# Reshaping a nanobody against Cas2, swap by swap

Cas2 is a CRISPR-associated endoribonuclease, and the one targeted here comes from Thermoprotei. The site is a helical stretch from Asp59 to Arg70, with acidic Asp59 and Glu63 toward one end, greasy Leu65 and Leu66 in the middle, and Arg67, Arg69 and Arg70 toward the other.

Target sequence: MFLITNIIKVKSIKNIVKKYLVVYDITDDKVRLKVSSILKDSGGTRIQYSAFILEVDEDILNEILLRIRRIIGSEKGKVVAIPLCKRDYERMITILHNYYLPREDEVVI

Starting nanobody: QVQLQESGGGLVQAGSSLRLACAATGSSISDYAMGWYRQAPGKQRGMVAIIFRTGGTEYADSVKGRFTISRDNAKNTVYLQMNSLKPEDTATYYCHAERVRAGAIVNGGDEYWGQGTQVTVSS

This is the structural model for those sequences.
Amino acid sequence: MFLITNIIKVKSIKNIVKKYLVVYDITDDKVRLKVSSILKDSGGTRIQYSAFILEVDEDILNEILLRIRRIIGSEKGKVVAIPLCKRDYERMITILHNYYLPREDEVVI
Amino acid sequence: QVQLQESGGGLVQAGSSLRLACAATGSSISDYAMGWYRQAPGKQRGMVAIIFRTGGTEYADSVKGRFTISRDNAKNTVYLQMNSLKPEDTATYYCHAERVRAGAIVNGGDEYWGQGTQVTVSS
Repeated sequence: MFLITNIIKVKSIKNIVKKYLVVYDITDDKVRLKVSSILKDSGGTRIQYSAFILEVDEDILNEILLRIRRIIGSEKGKVVAIPLCKRDYERMITILHNYYLPREDEVVI
Repeated sequence: QVQLQESGGGLVQAGSSLRLACAATGSSISDYAMGWYRQAPGKQRGMVAIIFRTGGTEYADSVKGRFTISRDNAKNTVYLQMNSLKPEDTATYYCHAERVRAGAIVNGGDEYWGQGTQVTVSS
């Protein structure tokens, strides 16, 4: 007699949202635009032309990075994602001189 | 290391349905994005569908609305339901697994391919 029900226990995935610094160096302009669009569309905050802060859990970060890897394909490029704890993020040092980030509705190549 | 084995291909008439399955061994697919790619003779291998660990999906424009990818982590298997098949869907279909991991150099070593299954759609 089977007493086992088909109860699919959804494991409580610990969806710890973290800050990630994502920086990239991509040669091809069209590929670079697509990568920045993915990061922006994922809710990323641009902090430099090729740098974003993402606030996501690890599973979503993994999906974003795999989408980026596929977009890059065989083109020349590098992407780095670094987890940041709250303390390190709050201690970020910024120096600005005649530097303007694009507006949110502006296309950056 | 992940080994992938496709099944469910064959010769069918246009308008028919097929379901492909990809059974994985060696590691759990729960850590991987799983996908189906296809290659027709003389063409580049192209993405058909991807299902991520989140459950999010992505489809090639040519198959949207007709194909559905799904995964069953308990059976370590990924599926491609192919409806309303067209002669243009004729190809070898490959199962694919990929991931990124902290602390690893992600080049080409974190992806795995199956041997492929032939799908032929006659008009």

Every structure and binding outcome here was predicted by computer rather than measured. Numbering runs sequentially along each chain, not by an antibody scheme. All swaps are in the nanobody, which met the site through its CDR2 and CDR3 loops, and each variant was built from the best design so far and compared with it.

## Ala33Ile + Ile50Glu

With Ala33Ile + Ile50Glu, predicted binding worsened sharply. The binder's Ala33 in CDR1 had grazed target Leu66, while Ile50 in CDR2 lay against target Arg70. Glutamate might seem a natural partner for arginine, but the variant had no reliable pose, and neither swap can be blamed individually.

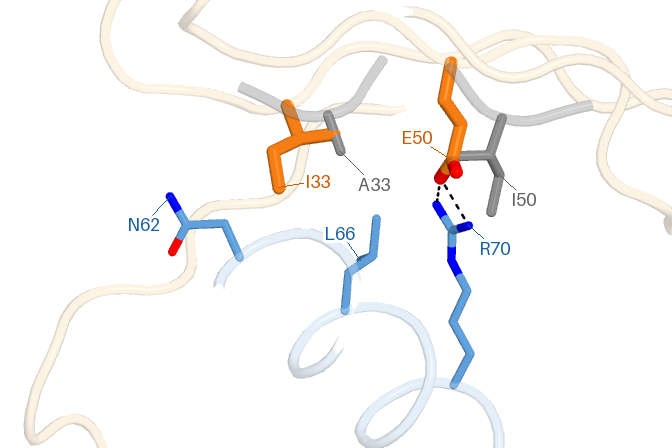
Ala33Ile + Ile50Glu near target Asn62, Leu66 and Arg70, with old side chains gray, new ones orange and target residues blue. These views use one predicted model apiece and draw its polar contacts as dashes; some don't hold up in repeat predictions, and the text doesn't count them.

## Gly108Ala + Asp110Thr

The Gly108Ala + Asp110Thr variant was predicted to bind about as tightly as the start. Both CDR3 residues had only brushed target Arg69. Thr110 hydrogen-bonded to it and Ala108 made no lasting contact, too little overall to justify keeping them.

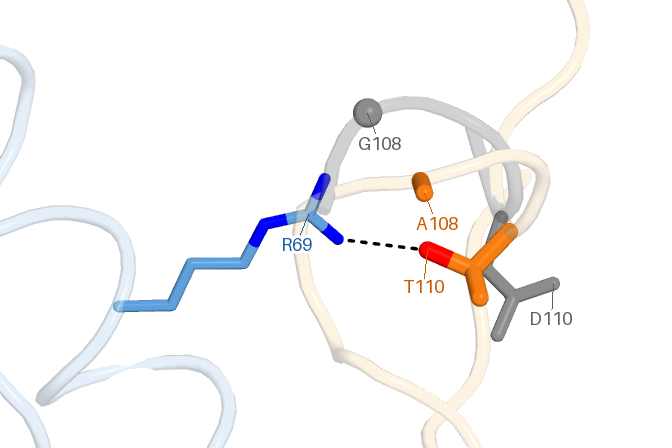
Gly108Ala + Asp110Thr beside target Arg69.

## Ile50Val + Thr54Ile

Introducing Ile50Val + Thr54Ile produced a loss in modelled binding. The shorter valine scarcely reached target Arg70, although the binder's Met47 moved against it. In CDR2, Thr54 had nestled against target Asp59, Ile60 and Glu63, hydrogen-bonding to the last. Isoleucine, lacking a hydroxyl, kept only the Asp59 contact. Either loss could have mattered.

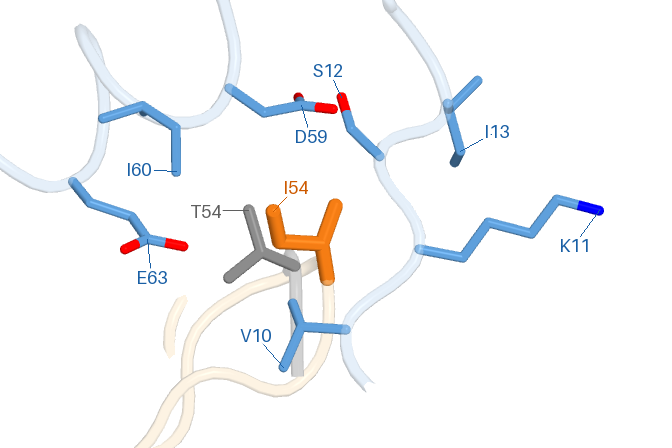
Thr54Ile near target Val10 to Ile13, Asp59, Ile60 and Glu63, with the old binder laid onto the new pose.

## Phe52Gln + Glu98Asp

For Phe52Gln + Glu98Asp, the prediction was weaker binding. The Phe52 ring in CDR2 had spanned target Glu63, Leu66 and Arg67, whereas polar glutamine reached only Glu63, and the binder's Thr54 slipped off target Ile60. In CDR3, Asp98 kept glutamate's contact with Leu66 and added a salt bridge to target Arg69.

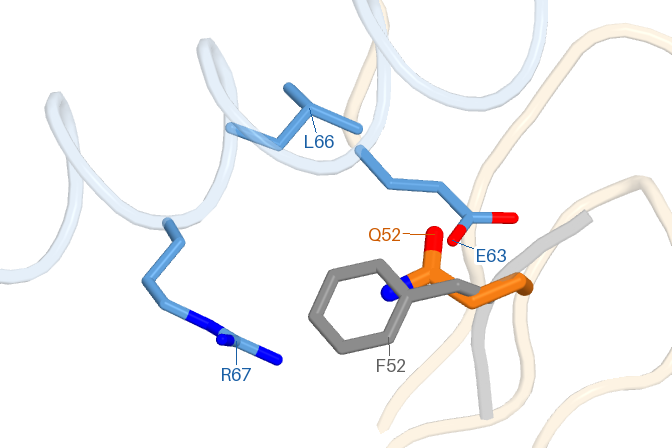
Phe52Gln beside target Glu63, Leu66 and Arg67.

## Phe52Leu + Asn107His

The Phe52Leu + Asn107His variant was expected to bind far less tightly, and no dependable pose emerged. The binder's Asn107 had made no stable target contact, so suspicion falls on position 52, where leucine is hydrophobic but lacks the broad, flat ring.

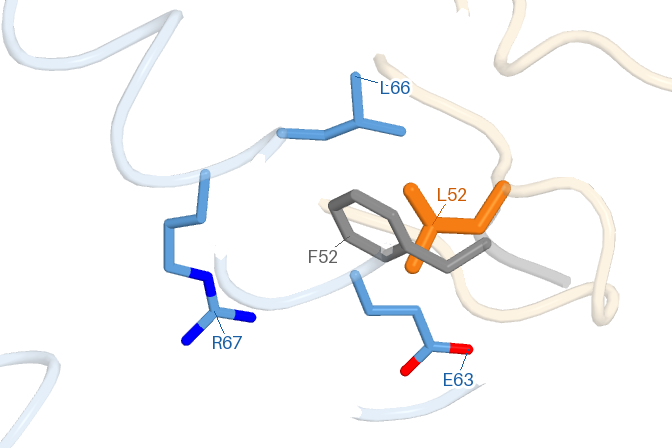
Phe52Leu with target Glu63, Leu66 and Arg67.

## Glu111Leu

Glu111Leu brought no net change in predicted binding and was not kept. This CDR3 glutamate had formed a salt bridge with target Arg69, which leucine merely skimmed. The bridge was apparently dispensable, perhaps because exposed charges are already well satisfied by water.

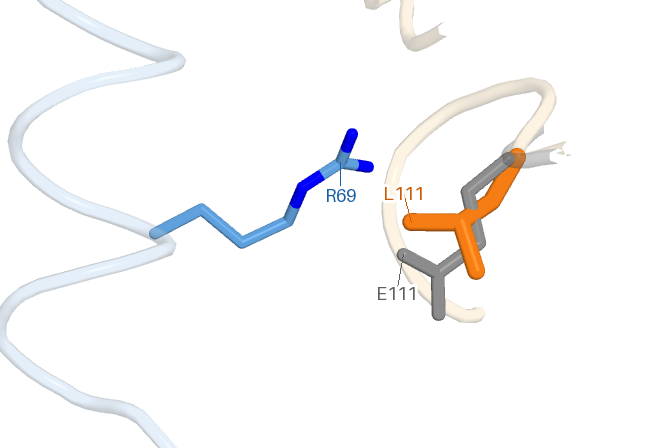
Glu111Leu next to target Arg69.

## Phe52Arg + Thr54Asn

With Phe52Arg + Thr54Asn, computed binding fell steeply and the pose became uncertain. The pair removed both the ring over target Leu66 and the threonine bonded to target Glu63. An arginine at 52 could also be repelled by target Arg67, though that is conjecture.

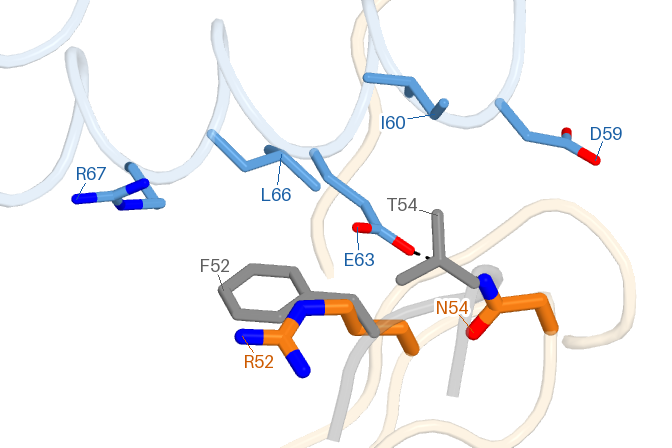
Phe52Arg + Thr54Asn near target Asp59, Ile60, Glu63, Leu66 and Arg67.

## Glu58Tyr

The Glu58Tyr variant was predicted to bind less tightly. The binder's Glu58 in CDR2 had salt-bridged both Arg67 and Arg70 of the target, while tyrosine found no steady partner. A negative charge between those arginines seems valuable.

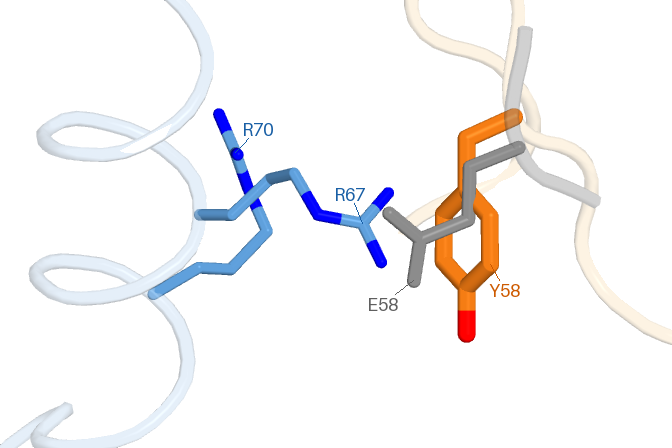
Glu58Tyr with target Arg67 and Arg70.

## Thr57Asp + Arg99Gly

Introducing Thr57Asp + Arg99Gly lowered modelled binding. Position 57 only grazed target Arg67 before and after, and position 99 stayed in light contact with target Leu66 and Arg69, adding a brush with Asn62. The binder's Phe52, however, lost its hold on Leu66. Glycine may have loosened CDR3, but the direct contacts explain little.

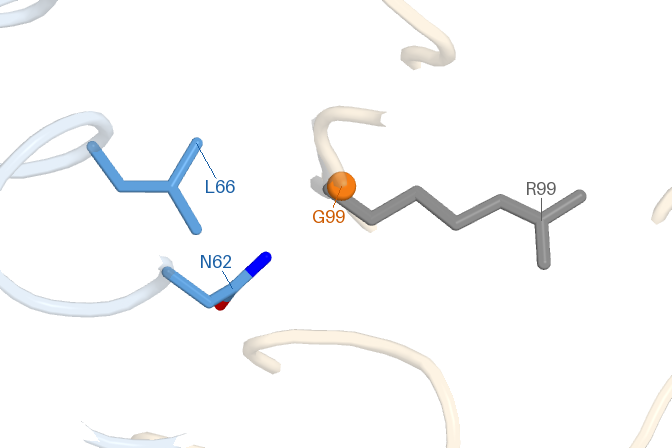
Arg99Gly near target Asn62 and Leu66.

## Glu98Asp

With Glu98Asp alone, predicted binding held, and the starting design stayed in place. Aspartate again touched target Leu66 and bridged to Arg69. Its harmlessness here points to Phe52Gln as the cause of their earlier joint loss.

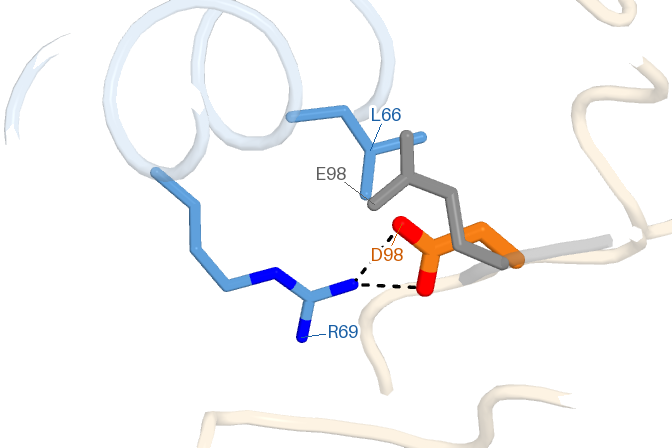
Glu98Asp beside target Leu66 and Arg69.

## Arg53His + Thr54Tyr

The Arg53His + Thr54Tyr variant was expected to bind more weakly. The binder's Arg53 in CDR2 had salt-bridged target Asp59 and leaned on Asn62. Histidine, usually neutral, only touched and hydrogen-bonded Asp59. Tyr54 preserved threonine's contacts, but the binder's Val100 left target Leu65. Lost charge or added bulk could be responsible.

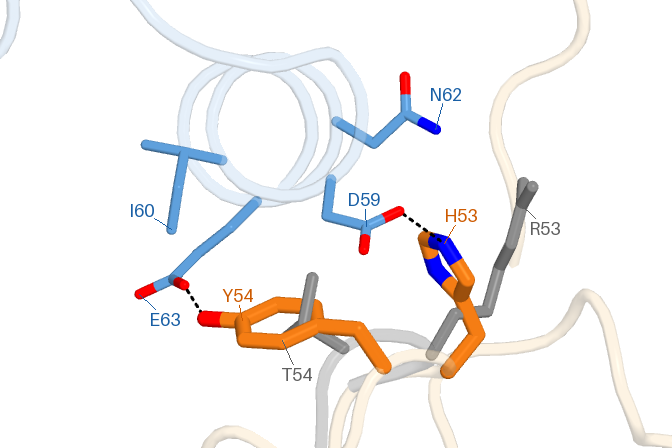
Arg53His + Thr54Tyr near target Asp59, Ile60, Asn62 and Glu63, with the old binder laid onto the new pose.

## Arg53Tyr + Glu58Asp

Arg53Tyr + Glu58Asp produced a drop in computed binding. Asp58 retained the bridges to target Arg67 and Arg70. Tyr53 lay against target Asp59, Asn62 and Leu66 but gave up the salt bridge. That missing charge is the likelier cause, though neither swap was tested alone.

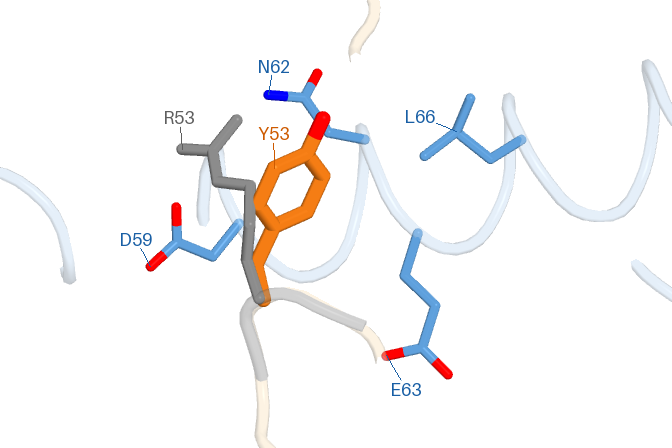
Arg53Tyr among target Asp59, Asn62, Glu63 and Leu66.

## Val100Leu

With Val100Leu, predicted binding improved, making this the best design so far. Valine in CDR3 had touched target Asn62, Leu65 and Leu66, while leucine settled on just the two leucines. The longer side chain probably fitted this greasy patch more snugly.

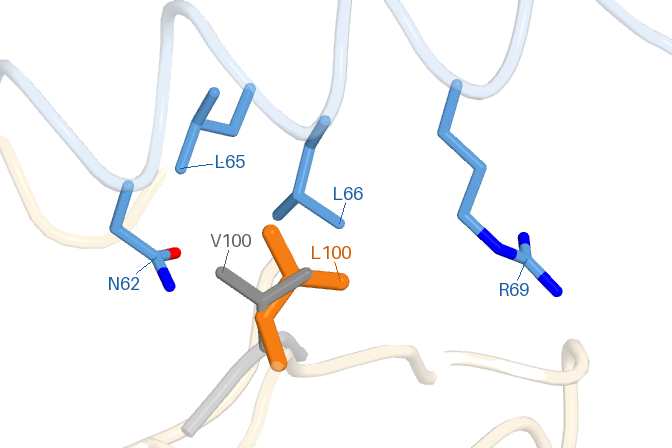
Val100Leu with target Asn62, Leu65, Leu66 and Arg69.

## Glu58Phe

The Glu58Phe variant was modelled as binding less tightly than the Leu100 design. Both salt bridges vanished, and the ring hardly met target Arg67. The binder's Tyr37 and Glu111 engaged target Arg70 instead, evidently not enough to compensate, while its Arg53 came near the like-charged target Lys14.

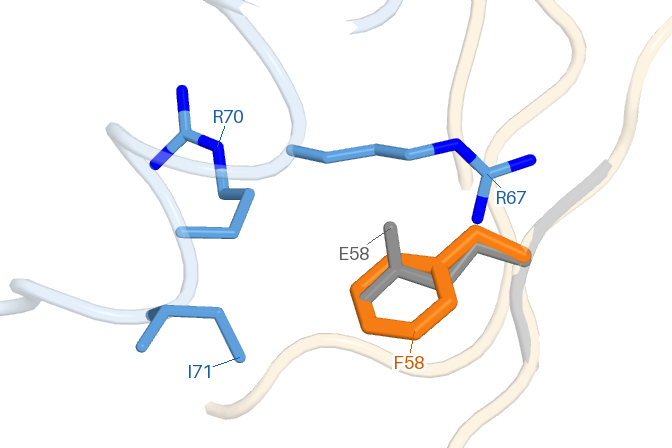
Glu58Phe near target Arg67, Arg70 and Ile71, with the old binder laid onto the new pose.

## Phe52Ile

Phe52Ile caused a large loss in predicted binding, leaving no trustworthy pose. This lone swap suggests that greasiness is insufficient at position 52, since a branched chain apparently cannot cover target Glu63, Leu66 and Arg67 as the ring did.

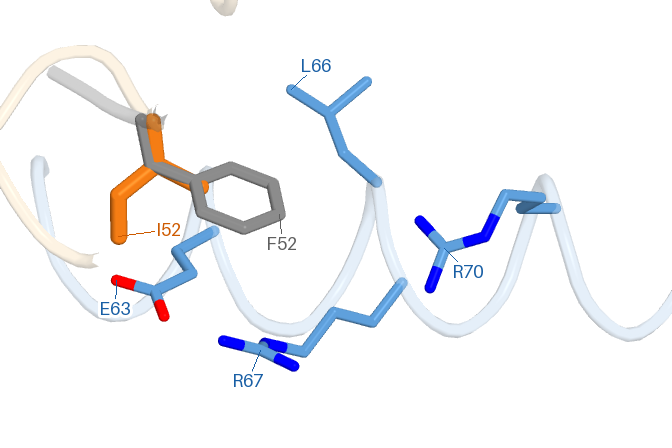
Phe52Ile near target Glu63, Leu66, Arg67 and Arg70, with the variant laid onto the earlier design's pose.

## Arg53Lys + Gly56Ser

For Arg53Lys + Gly56Ser, the prediction was stronger binding, and both swaps joined Leu100 in the best design so far. Lysine left target Asn62 but kept the salt bridge to Asp59 and rested against that residue. Nearby in CDR2, serine turned glycine's faint contact with target Glu63 into a hydrogen bond. Both suit this acidic end, and the credit cannot be divided.

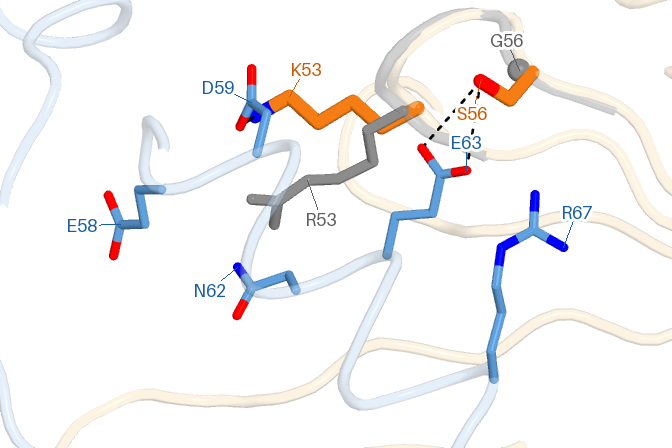
Arg53Lys + Gly56Ser with the target's Glu58, Asp59, Asn62, Glu63 and Arg67.

## Glu98Tyr

The Glu98Tyr variant was expected to bind less tightly. By now the binder's Glu98 both touched target Leu66 and salt-bridged Arg69. Tyrosine lay against both and hydrogen-bonded to Arg69, while the binder's Glu111 picked up the bridge and Leu100 reached target Asn62. Despite the added contacts, a smaller, acidic residue seems to fit better here.

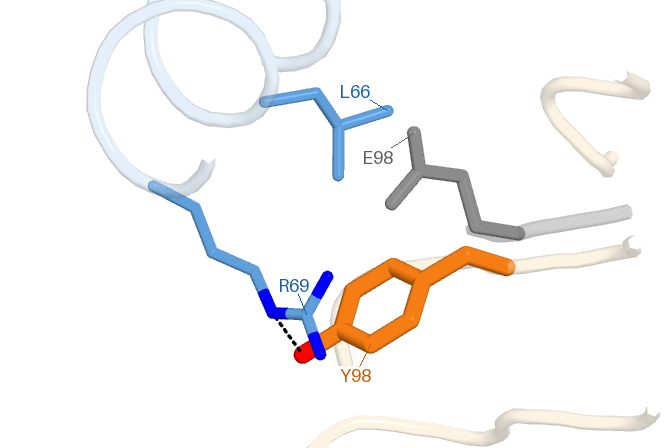
Glu98Tyr beside target Leu66 and Arg69.

## Ser56Tyr

Ser56Tyr left modelled binding about level, so serine stayed. Tyrosine traded the hydrogen bond with target Glu63 for packing against Glu63 and Arg67, and the binder's Thr54 also closed against Glu63. The exchange appears roughly even.

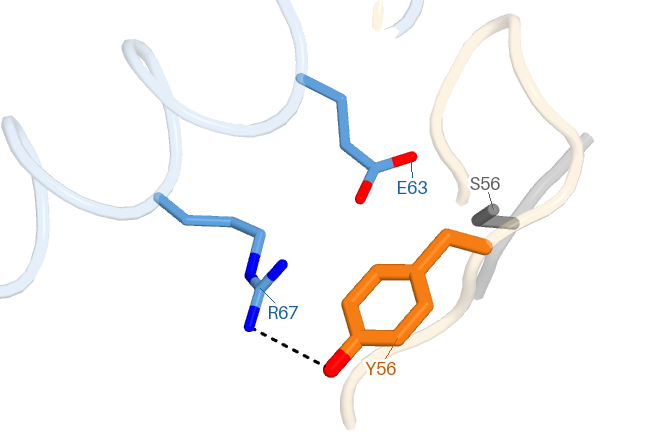
Ser56Tyr next to target Glu63 and Arg67.

## Glu58Tyr

With Glu58Tyr in this newer background, predicted binding again worsened. Tyrosine dropped the bridges to target Arg67 and Arg70 and formed no stable contact. The binder's Tyr37 and Glu98 reached Arg70, but seemingly could not replace one acid engaging both arginines.

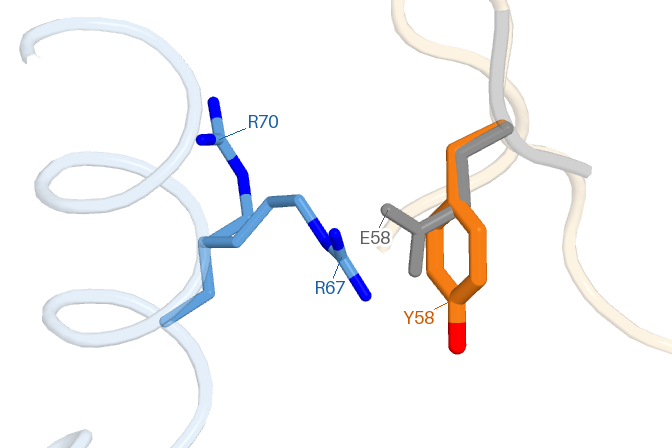
Glu58Tyr near target Arg67 and Arg70.

## The resulting design

The best design overall carried Arg53Lys + Gly56Ser + Val100Leu. It was predicted to bind better than the start, with moderate confidence in the modelled interface.

Final nanobody: QVQLQESGGGLVQAGSSLRLACAATGSSISDYAMGWYRQAPGKQRGMVAIIFKTGSTEYADSVKGRFTISRDNAKNTVYLQMNSLKPEDTATYYCHAERLRAGAIVNGGDEYWGQGTQVTVSS

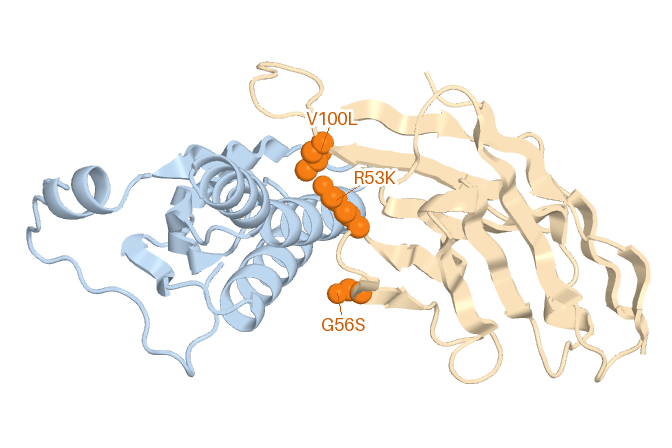
The whole final complex, with the target pale blue, the binder pale orange and the changed side chains as orange spheres.

## What this target wants

The predictions favor a hydrophobic center: the binder's Phe52 spread across target Glu63, Leu66 and Arg67, and its Leu100 on target Leu65 and Leu66. Around it they favor complementary charges, with a positive residue at binder position 53 for target Asp59 and an acid at 58 for Arg67 and Arg70. At binder position 98, either acid served beside target Arg69.

The hydroxyls of the binder's Thr54 and Ser56 suit target Glu63, though tyrosine did about as well at 56. Its Ile50, against target Arg70, and Thr54 look worth keeping, but were only changed in pairs. Binder positions 108, 110 and 111 tolerated the swaps tried.

The models argue against giving up the ring at 52, putting an aromatic at 58 or 98, or neutralizing 53, although that last warning rests on paired swaps.